# An antibody Fv against a SnoaL-like domain protein

The target, a SnoaL-like domain protein from Rhodobacterales: MSFYEKYQRAWDEQDIGALLELYHPDYKRIFHATGKEQGFDELEDIMTRWLMGTQRNQRRCLYENSEIVVEHFIAEFQDNTTEAVLTVHLLKDGLLWRTETGATPLFTKA

The starting Fv: VH: QVQLQQSGAELVRPGTSVKISCKASGYTKKIIGMGWVKQRPGHGLEWIGDIRPRRGRTNYNEKFKGKATLTADTSSSTAYMQLSSLTSEDSAVYFCATFVGGSQYWGQGTTLTVSS VL: DIQMTQSSSSFSVSLGDRTTITCKASEDDDYIFAWFQQKPGNAPRLLISGAFNLQTGVPSRFSGSGSGKDYTLSITSLQTEDVATYYCQQLDDKIYTFGGGTKLEIK

The predicted pose of the binder on its target:
């Protein structure tokens, strides 16, 4: 099973413990709009909010190897907004080490 | 498949304490979080608090501070709730539920009867 | 602090009818909204998370909607097994608040 397949299976099974084991202890994600960093210690809360409040549709692995995973999905949020999300994950020692995400708002019309 | 097995029913006297256990089985990983819920006959669900052993966090509903104490033993995948200074108001069914995925897995409930 | 108000404590409905249960939050914030079903003698069962995300194994006759402070659980074509008490819930990383519950009975 590829890294991407293990990663998505852990999300589908809502197994935060399995998810956490896929992350390097030095993991960081930087939100470009705010400059805010999220590290390993924030992951449980982030994963809980995503599992409970977000639906990830049309998930695709665009590329993966031993150093990088590139994925895309459509996120639907509780407030009825949607985003197309492109994410680049860098791996270190087979674990998620850095994540950079671009998100494009999609206009949802009533 | 995750199963939460709670300790059996308790019949106790007022003014004593009781400790209810909740053991997770079928879990391939450590318990991330465990919530506790009270349900009195004829009443709705009340959140008591939750414990997140990995984060070293315990959160309590203000109503239950001083009444409930939440602990966990990660090596045995077991969470505990101690209820102290018991009164008839504490007679209820108590549920544990995993914090993962919005409390998707629930224990079977533990009936506590506080009788003089 | 959050308070969740459900519109009715109970009401009777006919089999096959459409029924709605409403829930109003005291605050409009970043809280995640969920619906639970509980039958007598059983633990609650999560039906819907994130206001509209139907959980696996929940019949498609259940749906959720809402935004801001006002949320609705809808049941189309009501079945006998839908006789239960329904609770709304709001949560964040520190607070979990249940509504008072709405009991459905069949005429």
């Amino acid at each position: 099973m590829s890294f991407y397949e293990k990663y998505q299976r852990a999300w589908d099974e809502q197994d935060i413990g399995a998810l956490l084991e896929l992350y390097h202890p030095d993991y960081k994600r930087i939100f470009h709009a705010t400059g805010k960093e999220q590290g390993f210690d924030e992951l449980e809360d982030i994963m809980t909010r995503w599992l409970m409040g977000t639906q990830r549709n049309q998930r695709r692995c665009l590329y993966e190897n031993s150093e990088i995973v590139v994925e895309h999905f459509i996120a639907e949020f509780q407030d009825n907004t949607t985003e197309a999300v492109l994410t680049v994950h860098l791996l270190k020692d087979g674990l998620l080490w850095r994540t950079e995400t671009g998100a494009t708002p999609l206009f949802t019309k009533a | 498949q995750v199963q939460l097995q709670q300790s059996g029913a308790e019949l106790v006297r007022p003014g004593t304490s009781v400790k209810i256990s909740c053991k997770a089985s079928g879990y391939t990983k450590k318990i991330i979080g465990m919530g506790w819920v009270k349900q009195r006959p004829g009443h709705g669900l009340e959140w008591i608090g939750d414990i997140r052993p990995r984060r070293g966090r315990t959160n309590y509903n203000e109503k239950f501070k001083g009444k409930a104490t939440l602990t966990a033993d990660t090596s045995s995948s077991t969470a505990y709730m101690q209820l102290s200074s018991l009164t008839s108001e504490d007679s209820a069914v108590y549920f544990c539920a995993t914090f993962v995925g919005g409390s998707q897995y629930w224990g079977q409930g533990t009936t506590l009867t506080v009788s003089s | 602090d959050i308070q969740m108000t459900q519109s009715s404590s109970s009401f009777s409905v006919s089999l096959g009818d459409r029924t709605t249960i409403t829930c109003k939050a005291s605050e409009d914030d970043d809280y995640i909204f969920a619906w639970f079903q509980q039958k007598p003698g059983n633990a609650p069962r999560l039906l819907i998370s994130g206001a509209f995300n139907l959980q696996t194994g929940v019949p498609s006759r259940f749906s959720g909607s809402g935004s801001g402070k006002d949320y609705t659980l809808s049941i189309t074509s009501l079945q006998t097994e839908d006789v239960a008490t329904y609770y709304c819930q709001q949560l964040d990383d520190k607070i979990y608040t249940f509504g008072g519950g709405t009991k459905l009975e069949i005429k």

## The site

The site has an acidic helical side, including target E21, E44 and D45, and a neighboring stretch from T48 to Q55 that adjoins the strand and loop around Q78. In the starting Fv, VH R52, R54, R55 and R57 form salt bridges with target E44 or D45. VL S49 and G50 hydrogen-bond to the backbone of target M52, while VL F52 rests against target E76, F77 and Q78.

All structures and affinity changes here are computed, and none is measured. Numbering is sequential along each chain. Each mutant is compared with the parent, the best design so far, and its swaps are dropped unless it becomes the new parent.

## Around target D45 and M52

The first mutant combines VH R52E, VH G102V and VL S49I, and is expected to reduce affinity sharply. It has no reliable docked structure. In the parent, VH R52 pairs with target D45, so glutamate would turn attraction into repulsion. VL I49 lacks the hydroxyl that bonds to target M52, and VH V102 adds bulk near that same methionine. Any of these could contribute.

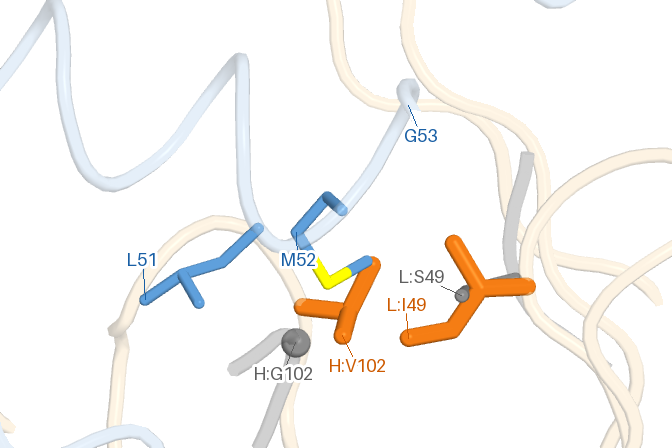
VL S49I and VH G102V overlaid on the parent's pose near target L51, M52 and G53, with old side chains gray, new ones orange and target residues blue. Dashes in these pictures mark polar contacts in a single prediction; the text goes by what most predictions agree on, which may be fewer bonds.

With VH R57L, VL G50D and VL N53A, affinity is expected to fall steeply. The binding mode becomes uncertain. Leucine cannot replace the salt bridge from VH R57 to target D45, and aspartate puts a charge where VL G50 meets target M52 backbone to backbone. VL N53 only grazes the target, making it a less obvious suspect.

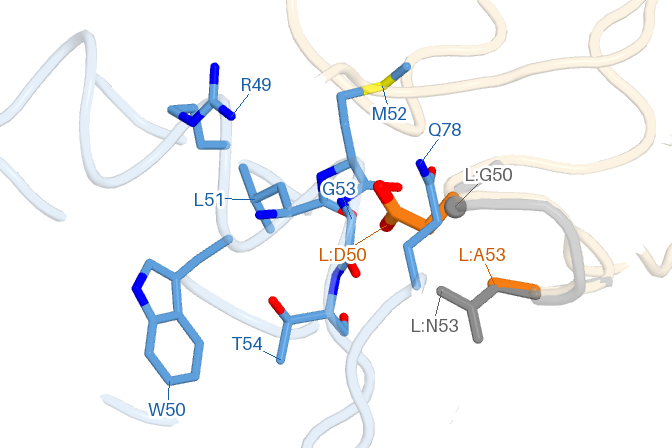
VL N53A and G50D overlaid on the parent's pose beside target R49 to T54 and Q78.

Pairing VL N53I with VL L91Y is expected to enhance affinity. Both old side chains make only glancing contact. Now VL I53 lies against target G53, T54 and Q55, VL Y91 reaches target T48 and M52, and VL F52 gains contact with target Q55. Filling loosely occupied space with nonpolar surface probably helps, though the two contributions cannot be separated. This mutant becomes the parent.

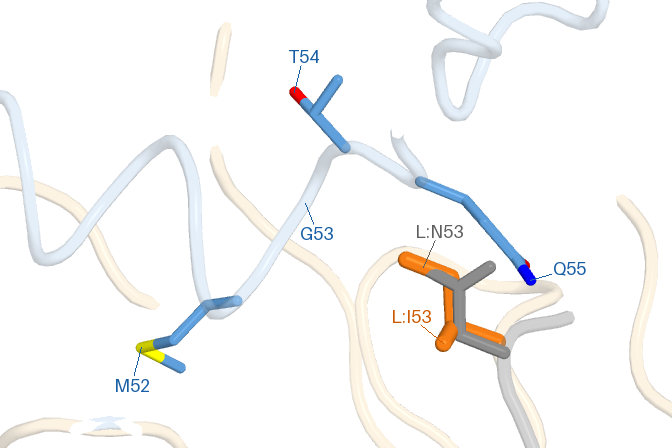
VL N53I beside target M52, G53, T54 and Q55.

The swaps VH I32M, VH R57S and VL I53V are together expected to reduce affinity. VH M32 keeps contact with target I16 and E44 but loses G17. VH S57 gives up the salt bridge to target D45, and the shorter VL V53 merely brushes target Q55. VH R55 also loses its bond to the target D41 backbone, so the cost may be spread across both chains.

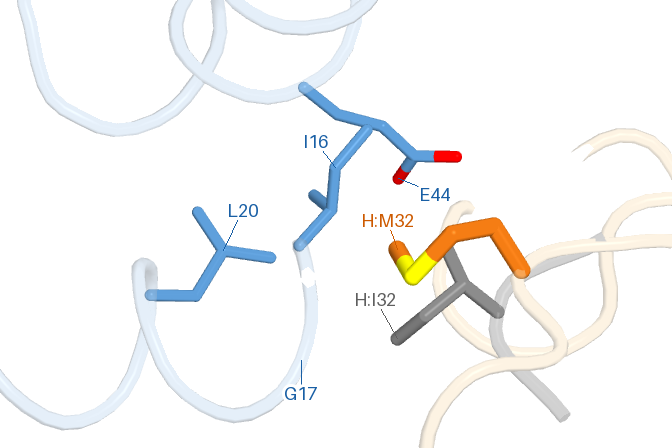
VH I32M among target I16, G17, L20 and E44.

## The light-chain loops and CDR-H3

On its own, VL G50N is expected to reduce affinity greatly. No dependable complex emerges. The parent's glycine hydrogen-bonds to target M52 through the two backbones, and asparagine has the same backbone groups to offer. The likely problem is therefore room for a side chain, or a loop conformation that favors glycine.

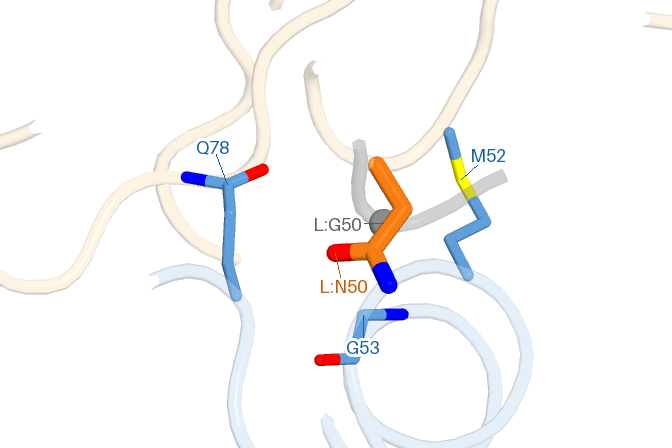
VL G50N near target M52, G53 and Q78.

For VH G102E, VL F52Y and VL Y91P, the expected result is a large loss of affinity. The Fv's placement is unresolved. Proline removes the VL Y91 ring from target T48 and M52 and constrains the loop. VL Y52 adds a hydroxyl to a ring already fitted against target Q55 and E76 to Q78, while VH E102 brings negative charge toward a largely acidic site.

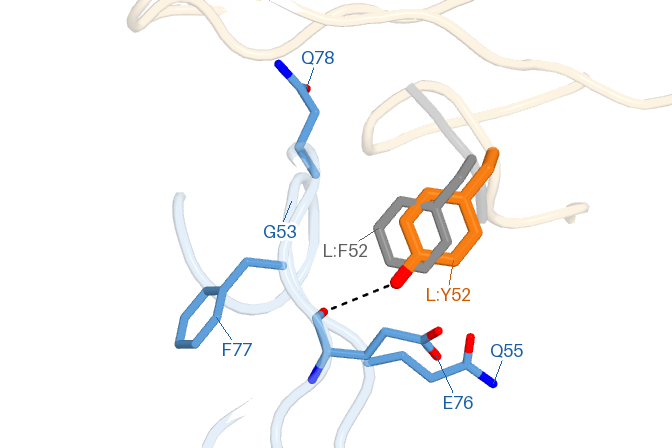
VL F52Y beside target G53, Q55, E76, F77 and Q78.

A mutant carrying VH G101S and VL I32E is expected to reduce affinity markedly. It cannot be placed with confidence. VL I32 normally lies against target R49 and M52. Glutamate might pair with the arginine, but it is a poor partner for methionine. At VH 101, where glycine skims target Q14, I16 and L51, serine could also crowd the loop.

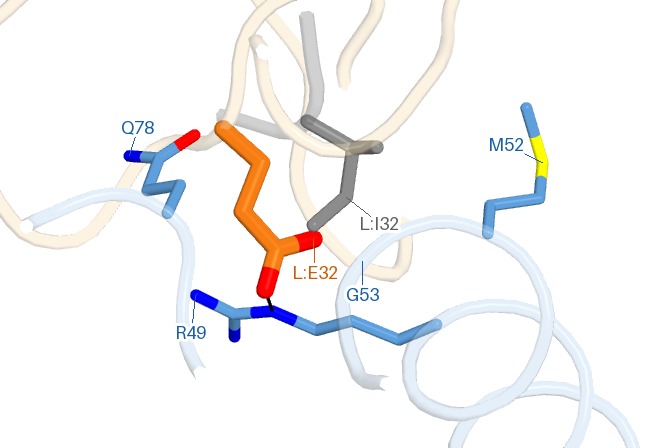
VL I32E near target R49, M52, G53 and Q78.

Combining VL D30S, G50Q and Y91E is expected to cut affinity heavily. The model offers no trustworthy arrangement. Serine removes the charge behind the VL D30 salt bridge to target R49, and VL E91 puts a carboxylate where a ring covers target M52. The mutant also loses VL G50, a change that could be enough, judging by G50N.

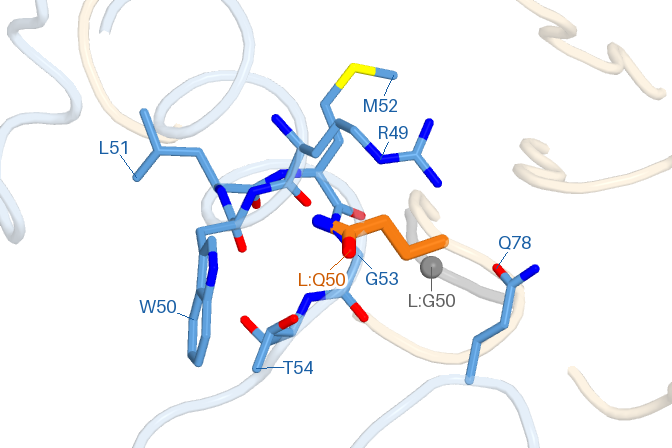
VL G50Q overlaid on the parent's pose beside target R49 to T54 and Q78.

When VL D30I accompanies VL S49D, a large reduction in affinity is expected. The docking is again unclear. Isoleucine cannot form the salt bridge to target R49. At VL 49, an ionized aspartate cannot donate a hydrogen bond as serine does, and would probably sit poorly against the backbone of target M52.

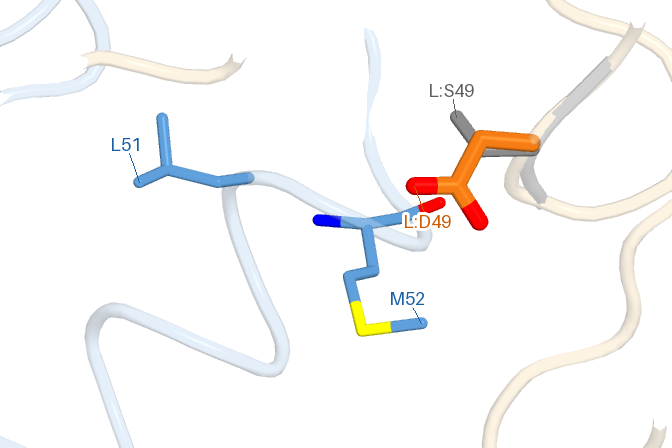
VL S49D overlaid on the parent's pose near target L51 and M52.

VL G50F together with VL D92S is expected to leave affinity far lower. No convincing complex is found. VL D92 has only marginal contact with target R49, whereas phenylalanine adds a whole ring where the VL and target backbones meet. The glycine swap is the likelier cause.

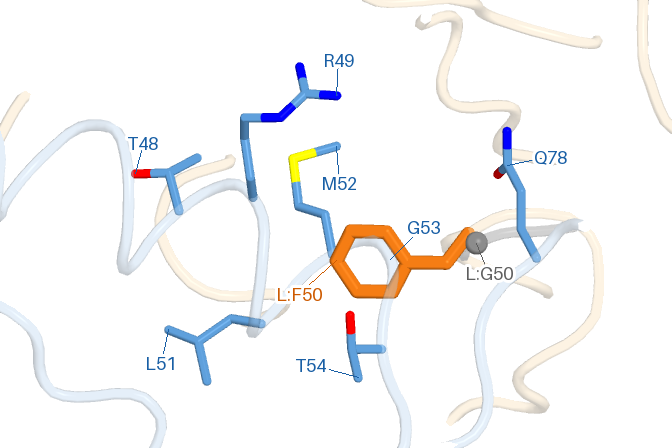
VL G50F overlaid on the parent's pose among target T48, R49, L51 to T54 and Q78.

The triple swap VL I32Q, A51T and F52H is expected to reduce affinity severely. Its orientation on the target is undetermined. All three replace nonpolar side chains with more polar ones: VL I32 against target R49 and M52, VL A51 against target Q78, and VL F52 across the target strand. Burying polar groups without good partners may explain the loss.

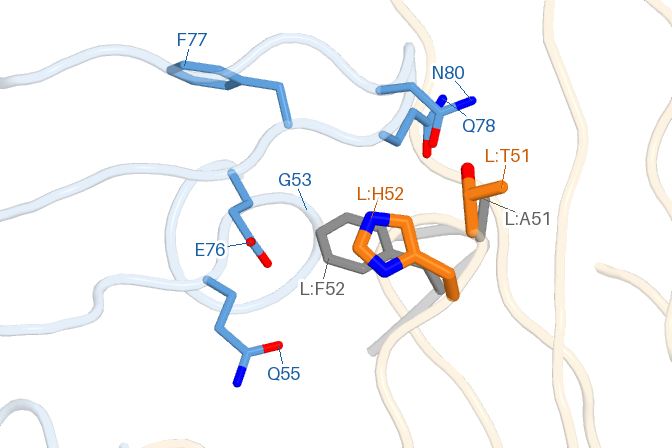
VL F52H and A51T overlaid on the parent's pose near target Q55, E76, F77, Q78 and N80.

## The flanks at target Q14 and Q55

With VH K29R and VL I53Y, affinity is expected to drop substantially. VH 29 trades contact with target D15 for a salt bridge to target E21. VL Y53 bonds to the target E76 backbone and keeps T54 and Q55, but leaves G53, and VL Y96 gains contact with target M52. Meanwhile, VL F52 loses target Q55, E76 and F77. The larger tyrosine may displace its neighbor, at a cost the new bonds do not repay.

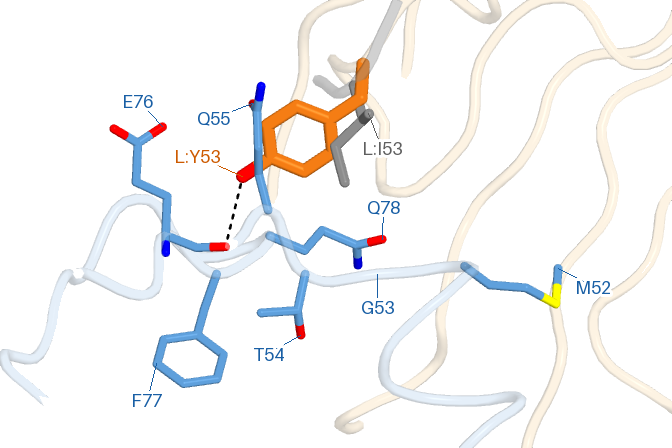
VL I53Y near target M52 to Q55 and E76 to Q78.

VH G102K, VL Y31F and VL D93N are jointly expected to enhance affinity. Where glycine hardly reaches the target, VH K102 lies along target Q14, bonds to it through the lysine's backbone, and also hydrogen-bonds to target Q55. VL N93 exchanges a salt bridge with target R49 for a hydrogen bond, while removing a negative charge near target D45. VL F31 keeps the backbone bond to target Q78, which needs no hydroxyl.

Elsewhere, VH Y27 and K30 gain hydrogen bonds to target D15 and the E13 backbone, respectively. Better reach and less repulsion are plausible reasons for the gain, although no swap is isolated. All three carry into the new parent.

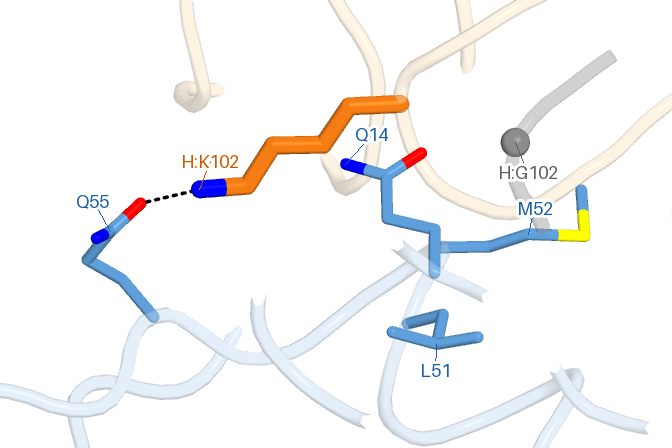
VH G102K beside target Q14, L51, M52 and Q55.

Introducing VH S103A, VL S49V and VL F52I is expected to reduce affinity by a wide margin. VH A103 loses the serine's hydrogen bonds to target Q14. VL V49 touches target M52 but cannot bond to its backbone. VL I52 only skims target F77, Q78 and N80, and VL I53 loses target G53 and T54. Branched aliphatic side chains appear to replace neither the hydroxyl nor the flat ring.

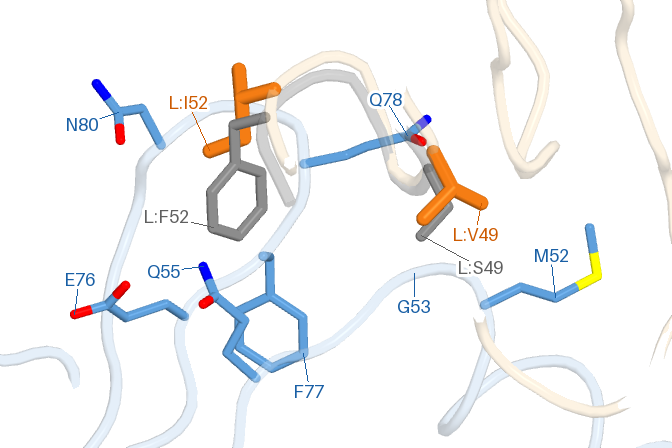
VL F52I and S49V near target M52, G53, Q55, E76 to Q78 and N80.

## Target M52 and Q78

The single swap VL I32V is expected to reduce affinity. Valine still meets target R49 and M52 and adds G53, while VH R52 gains contact with target E44. However, VL Y91 loses target M52. The contacts do not clearly explain the result, but isoleucine's extra carbon may help organize the packing around that methionine.

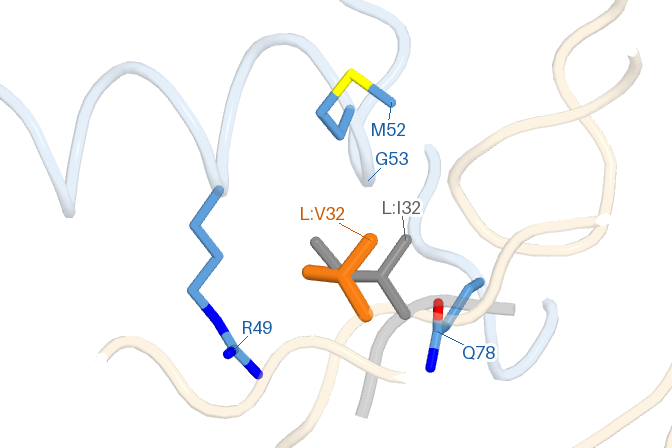
VL I32V beside target R49, M52, G53 and Q78.

For VH S103E, VL S49L and VL G50S, much weaker affinity is expected. VL 49 and 50 both lose their hydrogen bonds to target M52, with VL S50 bonding to the target G53 backbone instead. VH E103 gives up the bonds to target Q14, and VH Y27 and K29 lose their links to target D15 and E21. New contacts from VH F99 to target M52 and VH K102 to target L51 apparently do not compensate. Even a small side chain at VL 50 may shift the fit.

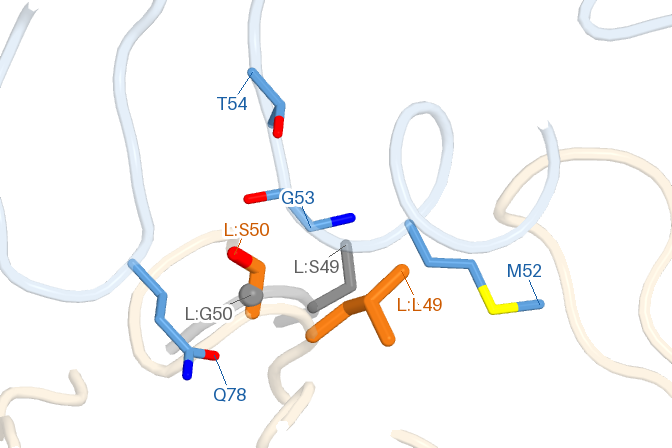
VL G50S and S49L near target M52, G53, T54 and Q78.

Made alone, VL F33L is expected to enhance affinity. Both residues bond to target Q78 through their backbone, and the new contact comes from framework residue VL Y71, which now rests against Q78. The effect is probably indirect, with the smaller leucine letting nearby residues settle around the glutamine. This mutant becomes the parent.

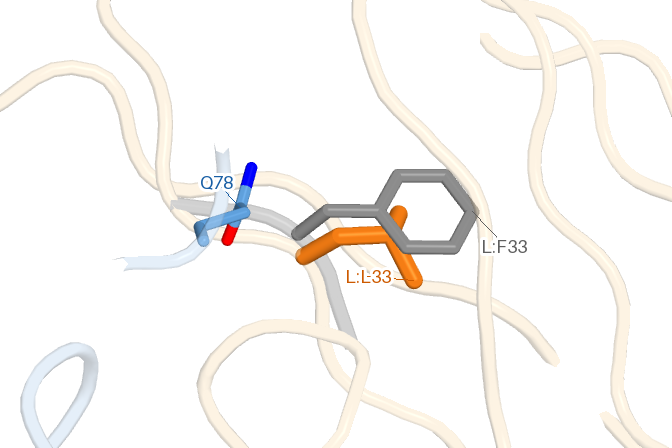
VL F33L beside target Q78.

## The resulting Fv

The best design carries VH G102K and VL Y31F, F33L, N53I, L91Y and D93N. Its interface is modelled with confidence, and its expected affinity is far above that of the starting Fv.

Its sequence: VH: QVQLQQSGAELVRPGTSVKISCKASGYTKKIIGMGWVKQRPGHGLEWIGDIRPRRGRTNYNEKFKGKATLTADTSSSTAYMQLSSLTSEDSAVYFCATFVGKSQYWGQGTTLTVSS VL: DIQMTQSSSSFSVSLGDRTTITCKASEDDDFILAWFQQKPGNAPRLLISGAFILQTGVPSRFSGSGSGKDYTLSITSLQTEDVATYYCQQYDNKIYTFGGGTKLEIK

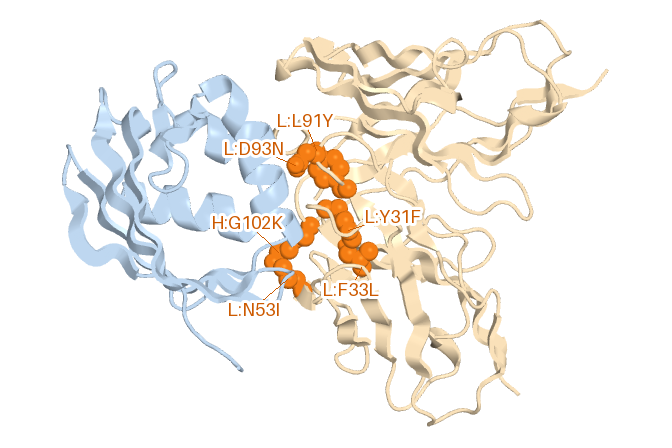
The final complex, with the target pale blue, the Fv pale orange and side chains that differ from the start as orange spheres.

## What this target wants

The predictions favor a close fit around target M52: glycine at VL 50, serine at VL 49 to bond to the backbone, isoleucine at VL 32 and tyrosine at VL 91. Next to these, VL F52 and I53 supply a flat ring and a medium-sized nonpolar side chain for target G53 to Q55 and E76 to Q78. Target Q78 takes backbone bonds from VL 31 and 33, with leucine preferred to phenylalanine at 33.

On the acidic side, the favored design keeps VH R52, R55 and R57 facing target D45 and places neutral VL N93 nearby. VL D30 pairs with target R49, while VH K102 and S103 engage target Q14.

The predictions disfavor replacing VL G50 or shortening VL I32, both tested by single swaps. Evidence from combined swaps also argues against removing the VL S49 hydroxyl, replacing VL F52, resizing VL I53, giving up the arginines at target D45, or putting negative charge beside target M52.